# Reading a nanobody interface on a Campylobacter transferase

The starting design is a nanobody (VHH) modelled against a 4'-phosphopantetheinyl transferase family protein from Campylobacter, with all three CDR loops and part of its framework resting on a largely helical surface.

Target sequence, possibly one domain of the protein: MIKYHFITQLSHSNNHAILAISTKFIGVDLELIKNRNFDIHMEYCFSNHQIFRVENLDNKLIEFYKIWTLKEAQIKLLNLGFYAIEKVGDEDLMNYSDIIESDDMKFIYTAVTF

Starting nanobody: QWQLVESGGGLVQAGGSLRLSCTASGFTQHIPIRGWYRQTAGNEREWVAFILLDGFEMYADSVKGRFTISRDNAKNTVYLQMNSLKPEDTAVYYCATAVRRSPTSRYLVHYWGQGTPVTVSS

This is the structural model for those sequences.
């Protein structure tokens, strides 16, 4: 019998959840996509490079949430503190993001591994 | 000179509740990011929750649904309401802030309180 080690990571938002099952360390984050003001997040949590990406891509809302969920997933994966929030969110690690629709809501999830 | 003063820690039985408070003074600008960390003996400090100036709340997965962060801007105080406490929640809880290094800098400087111990007995 081959014995596998699995790591599970759970993230939930708005009565929805995502469960990641992996043989590698993994960070995941799930967020409801809402059209809201992000000035505070951009001002205090994003780098200039990340702000530039949000402002210069066609779908600003999706790009914002992609970067935000990437930050949260990386913090979880690397066991970082909130003090690192402005220092993460780049695509230096293997990552995947996708959009899920459920109950007339759109969610984005991001998964990050080494 | 700035200060962060934590209170509300103590001994509680599993299933119980505690409310932590952290009052900030001496900061010359609005504090955009406030949060809580915790640390158990022999381990690294673990992020628990933070709240942005606009009221956006973020929680570690281990405490979602049980802990609630809030702020009272008039008292310059942030709270952590801890419900359904488990022995695994036993730690020293640290108040944290992040502010700009200067009004024109995007660089943040992070500050920590002294910590308030919480013990959850089984």
């Amino acid at each position: 019998m081959i014995k596998y080690h699995f790591i599970t990571q759970l993230s939930h938002s708005n009565n929805h959840a995502i469960l990641a099952i992996s043989t590698k360390f993994i960070g995941v984050d799930l967020e409801l996509i809402k059209n809201r003001n992000f000035d505070i997040h951009m001002e205090y949590c994003f780098s200039n490079h990340q702000i530039f990406r949000v402002e210069n891509l066609d779908n600003k809302l999706i790009e914002f949430y992609k970067i935000w969920t990437l930050k949260e997933a990386q913090i979880k994966l690397l066991n970082l503190g909130f003090y690192a929030i402005e220092k993460v969110g780049d695509e230096d690690l293997m990552n995947y993001s996708d959009i899920i629709e459920s109950d007339d809501m759109k969610f984005i999830y991001t998964a990050v591994t080494f | 000179q700035w200060q962060l003063v934590e209170s509300g820690g103590g001994l509680v039985q599993a299933g119980g509740s505690l409310r932590l408070s952290c009052t900030a003074s001496g900061f010359t600008q609005h504090i955009p990011i406030r949060g809580w960390y915790r640390q158990t003996a022999g381990n690294e400090r673990e992020w628990v929750a933070f709240i942005l100036l606009d009221g956006f709340e973020m929680y570690a997965d281990s405490v979602k649904g049980r802990f609630t962060i809030s702020r009272d801007n008039a008292k310059n105080t942030v709270y952590l309401q801890m419900n359904s406490l488990k022995p695994e929640d036993t730690a020293v809880y640290y108040c944290a802030t992040a502010v700009r290094r200067s009004p024109t800098s995007r660089y943040l400087v992070h500050y920590w309180g002294q910590g308030t111990p919480v013990t959850v007995s089984s």

Residues are numbered sequentially along each chain, not by an antibody scheme. Binder I33, Y37 and F50 gather around target F82, while CDR2 covers target I40, H41 and W68. From CDR3, R100 and R106 reach target E43, and framework D61 forms a salt bridge with target K76.

However believable, the structures and binding effects described here are computed, not measured.

## CDR3 near target E86 and E43

Q: Binder Y107, in CDR3, has no consistent contact with the target. What does Y107E do?

A: Predicted affinity rises, and this mutant becomes the best design so far. E107 only grazes target E86, and binder D54 loses a salt bridge to target R36. These contacts do not explain the gain.

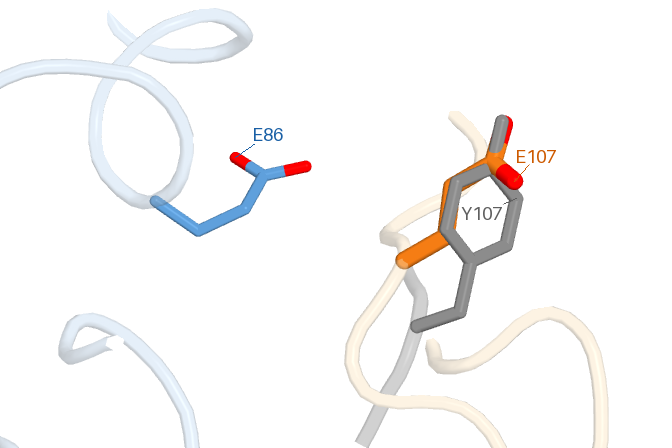
Y107E beside target E86, with the old side chain in gray, the new one in orange and the target in blue. Throughout, dashed lines are the polar contacts of just the one model drawn; the text goes by what most predictions agree on, which may be fewer bonds.

Q: Binder R106 lies against target E43 and hydrogen-bonds to the backbone of M42, E43 and F46. How does R106L fare?

A: It is predicted to destabilize the complex severely and is dropped. The mutant cannot be placed reliably on the target. Arginine can donate hydrogen bonds to several backbone carbonyls at once, and leucine's inability to do so probably removes an anchor.

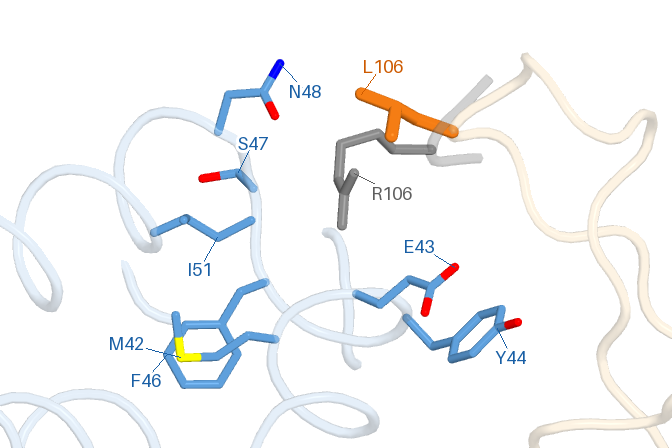
R106L with target M42, E43, F46 and their neighbors.

Q: R106D puts a polar, acidic side chain at that same stretch of target backbone. What follows?

A: Predicted affinity falls steeply, so R106 stays. Again no dependable binding mode emerges. Aspartate is short and, like leucine, has no side-chain donor, which suggests that the site needs arginine's reach and hydrogen bonding rather than polarity alone.

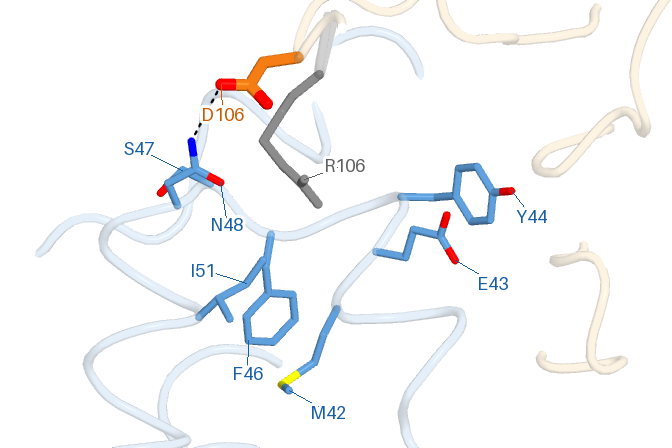
R106D with target M42, E43, F46 and their neighbors.

## Around target Y44, Y83 and E86

Q: In CDR1, binder P32 rests against target Y44. What is the effect of P32I?

A: The change is computed to be unfavorable and is not kept. I32 still meets Y44, but binder L52 loses contact with target C45, and binder R100 loses its packing and backbone hydrogen bond with target E43. Proline's rigidity may help position the surrounding loops.

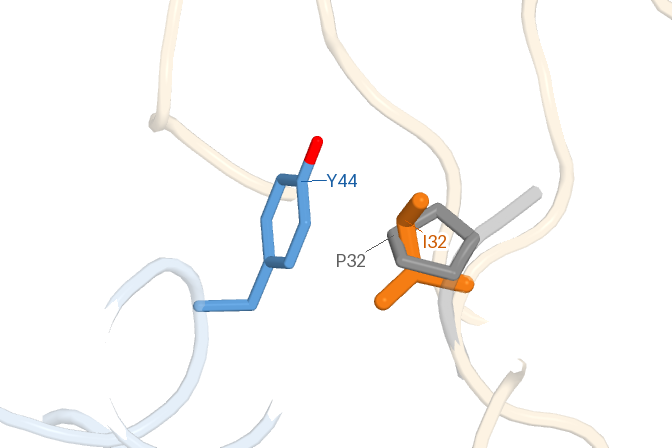
P32I next to target Y44.

Q: Binder L108, in CDR3, leans on target E86. Does swapping it for its isomer, L108I, matter?

A: It is predicted to diminish binding, so leucine remains. I108 contacts target Y44 instead of E86. Branching closer to the backbone seems to steer the side chain away from a useful contact.

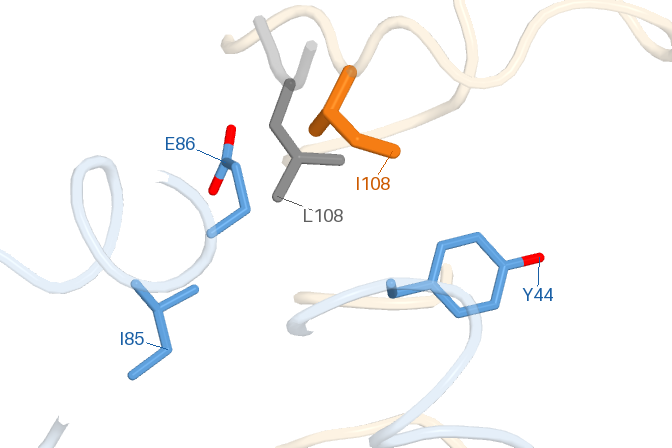
L108I among target Y44, I85 and E86.

Q: Further along CDR3, binder H110 touches target Y83 and hydrogen-bonds to its backbone. What happens with H110E?

A: This change is predicted to boost binding and joins Y107E in the best design so far. E110 gives up the hydrogen bond but lies against both target F82 and Y83. A flexible side chain may fit this aromatic pair better than a ring does.

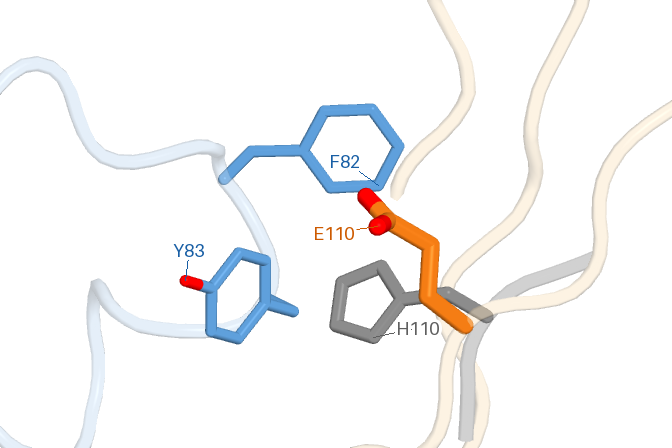
H110E with target F82 and Y83.

## CDR2 at target I40

Q: Binder D54 sits against the hydrophobic target residue I40. What comes of D54L?

A: It is predicted to be highly damaging and is discarded. With no trustworthy placement for the mutant, the cause is uncertain. Aspartate may support the CDR2 turn or complement nearby target R36, so a hydrophobic neighbor need not call for a hydrophobic partner.

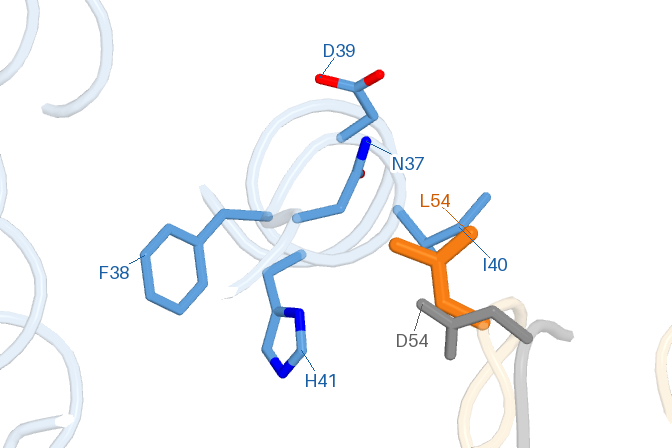
D54L laid onto the earlier design's pose, with target N37, F38, D39, I40 and H41.

## The base of CDR3 and target F82

Q: Binder T97 makes only glancing contact with target F82. How does the longer, charged side chain of T97R do?

A: Predicted affinity falls sharply, and threonine is retained. The model finds no convincing arrangement of the complex. Arginine may be a poor fit where CDR3 emerges from the framework.

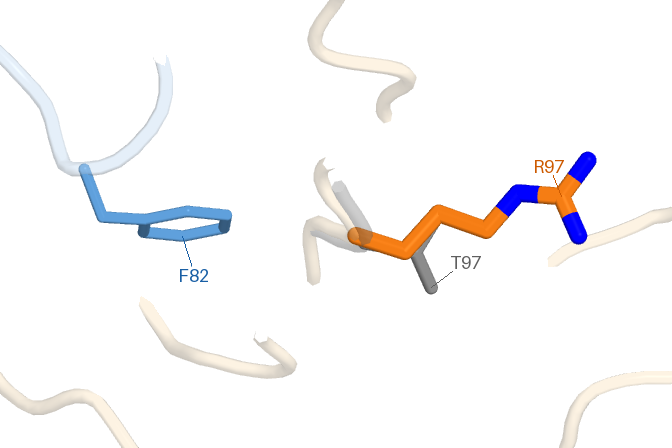
T97R near target F82.

Q: Next door, binder A96 directly contacts target F82. What does A96K bring?

A: It is computed to be strongly unfavorable, so A96 stays. The mutant's position on the target is unresolved. Alanine probably leaves room for the F82 ring, whereas lysine would bring bulk and charge into a hydrophobic space.

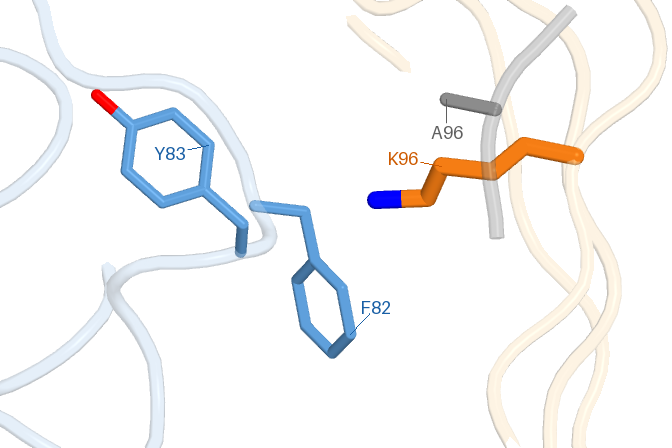
A96K with target F82 and Y83.

Q: Back at binder T97, on the fringe of target F82, T97S removes one methyl group. What is the result?

A: The change is predicted to destabilize the complex greatly and is set aside. No reliable pose results. Since both a larger and a smaller residue fare badly, threonine's branched shape may brace the base of the loop, a role its target contacts would not reveal.

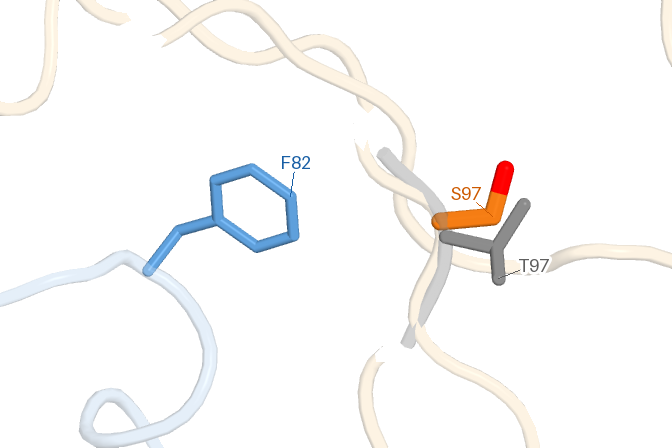
T97S near target F82.

Q: Binder A98 also lies against target F82. How does A98M compare?

A: It is predicted to be tolerated, with essentially no change, and the best design so far keeps alanine. M98 reaches target F82 and Y83, and binder M58 gains contact with F82. Meanwhile binder Y37, L52 and R100 lose packing against target F82, C45 and E43, respectively. Gains and losses appear to cancel.

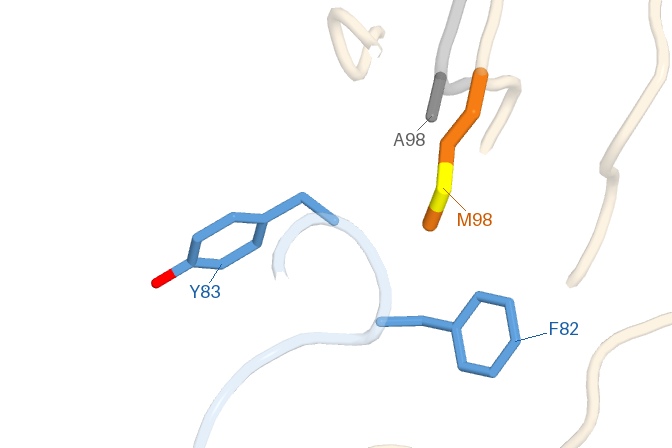
A98M with target F82 and Y83.

## CDR3 charges at target E43 and Y83

Q: Binder R100 forms a salt bridge with target E43, hydrogen-bonds to its backbone, and lies along both E43 and Y44. What does R100Y do?

A: It is predicted to diminish binding drastically and is not adopted. The complex no longer has a well-defined pose. Tyrosine could offer packing but cannot form the salt bridge, a likely reason for the loss.

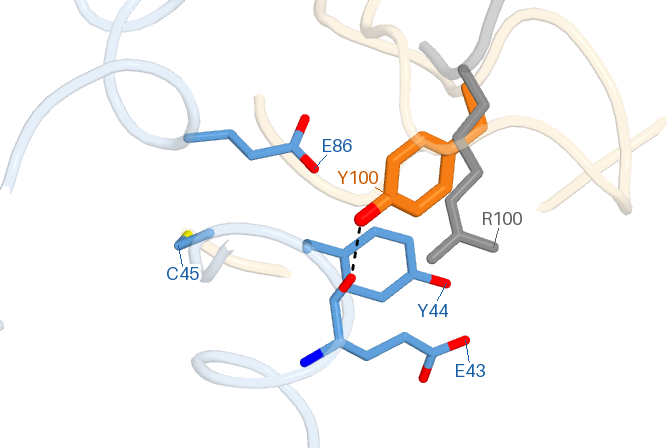
R100Y among target E43, Y44, C45 and E86.

Q: Binder E110 now contacts target F82 and Y83. What if E110Y places an aromatic ring beside them?

A: Predicted affinity falls a long way, so E110 stays. Y110 touches target Y83 but not F82, and both it and binder Y37 gain hydrogen bonds to the Y83 backbone. Histidine at position 110 also bonds to that backbone and trails glutamate, suggesting that contact with F82, or the negative charge, matters more.

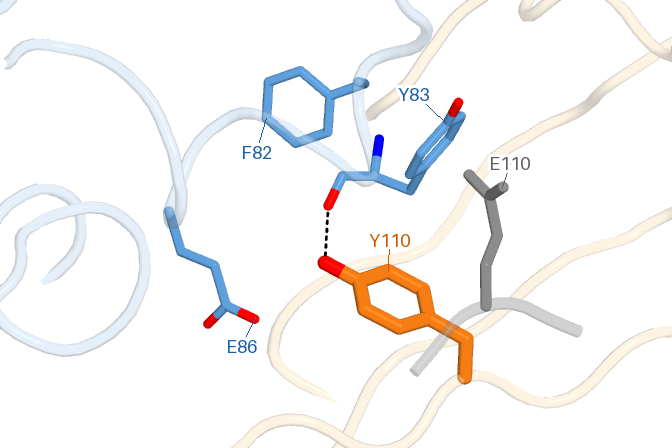
E110Y with target F82, Y83 and E86.

## CDR2 at target W68 and E72

Q: In the best design so far, binder M58 rests on target W68. How does the smaller, polar M58S fare?

A: It is predicted to stabilize the complex and is carried forward with Y107E/H110E. S58 trades the W68 contact for a hydrogen bond to target E72, and binder D61 gains one to target H12. A hydroxyl plausibly suits the nearby carboxylate better than methionine does.

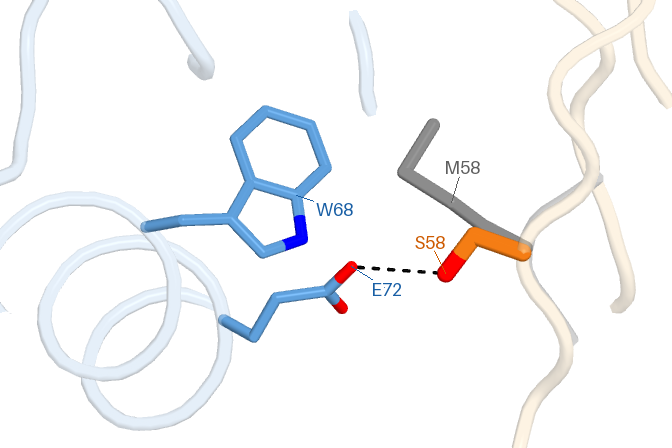
M58S with target W68 and E72.

## CDR3 and CDR1 along target F82 to E86

Q: Binder L108 still contacts target E86. What is the effect of enlarging it with L108F?

A: The mutant is computed to be very unfavorable, and leucine is kept. F108 touches target Y44 as well as E86, but binder L53 and R100 lose packing with target I40 and E43, and binder D61 loses its hydrogen bond to target H12. Both replacements at position 108 meet Y44 at a predicted cost, so leucine's shape may seat the nanobody better.

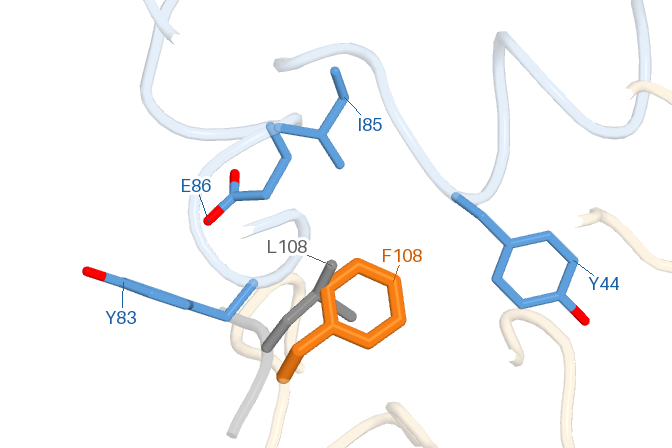
L108F among target Y44, Y83, I85 and E86.

Q: Binder R34, in CDR1, just brushes target F82. What happens with R34M?

A: The change is predicted to be advantageous and is kept. M34 has equally little contact with F82, while binder L108 gains a backbone hydrogen bond to target K87. The benefit is probably indirect, perhaps from removing a charge beside the hydrophobic cluster and letting CDR3 settle.

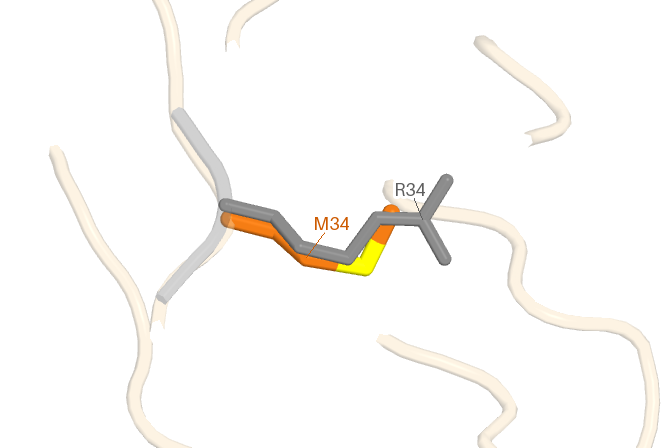
R34M, with no target residue close enough to be drawn.

## The whole interface

The best design overall carries R34M/M58S/Y107E/H110E. Its interface is modelled with confidence, and its predicted binding is far better than that of the start.

Final nanobody: QWQLVESGGGLVQAGGSLRLSCTASGFTQHIPIMGWYRQTAGNEREWVAFILLDGFESYADSVKGRFTISRDNAKNTVYLQMNSLKPEDTAVYYCATAVRRSPTSRELVEYWGQGTPVTVSS

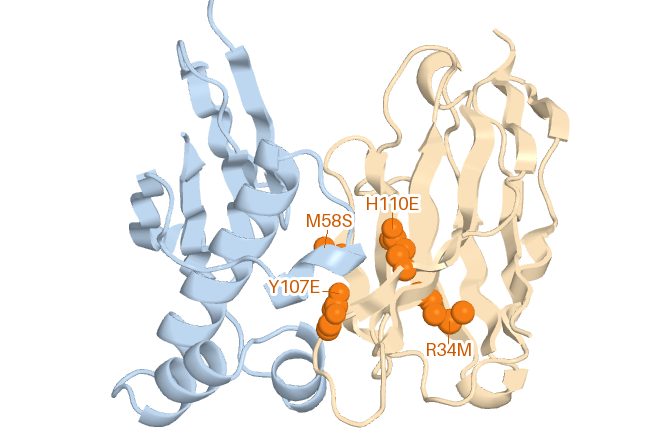
The final complex, with the target in pale blue, the binder in pale orange and the side chains of R34M/M58S/Y107E/H110E as orange spheres.

The predictions favor a snug hydrophobic enclosure for target F82, built from binder I33, Y37, F50, A96 and A98. Alanine is preferred to lysine at position 96, while position 98 can accept methionine. Around this core they favor threonine at 97, methionine over arginine at 34, and glutamate over either ring at 110.

Near target E43, the predictions call for arginine at binder positions 100 and 106, supplying a salt bridge and hydrogen bonds to the target backbone. Proline at 32 suits target Y44, and leucine at 108 suits target E86. In CDR2, where L52, L53 and F56 cover the region of target I40 and H41, they favor aspartate at 54 and a small hydrogen-bond donor at 58, facing target E72. Glutamate is preferred to tyrosine at 107, for unclear reasons.

The changes to avoid, by these predictions, are removing either anchoring arginine, disturbing binder positions 96 and 97, making position 54 hydrophobic, and adding aromatic bulk at 108 or 110, where new contacts come at the expense of existing ones.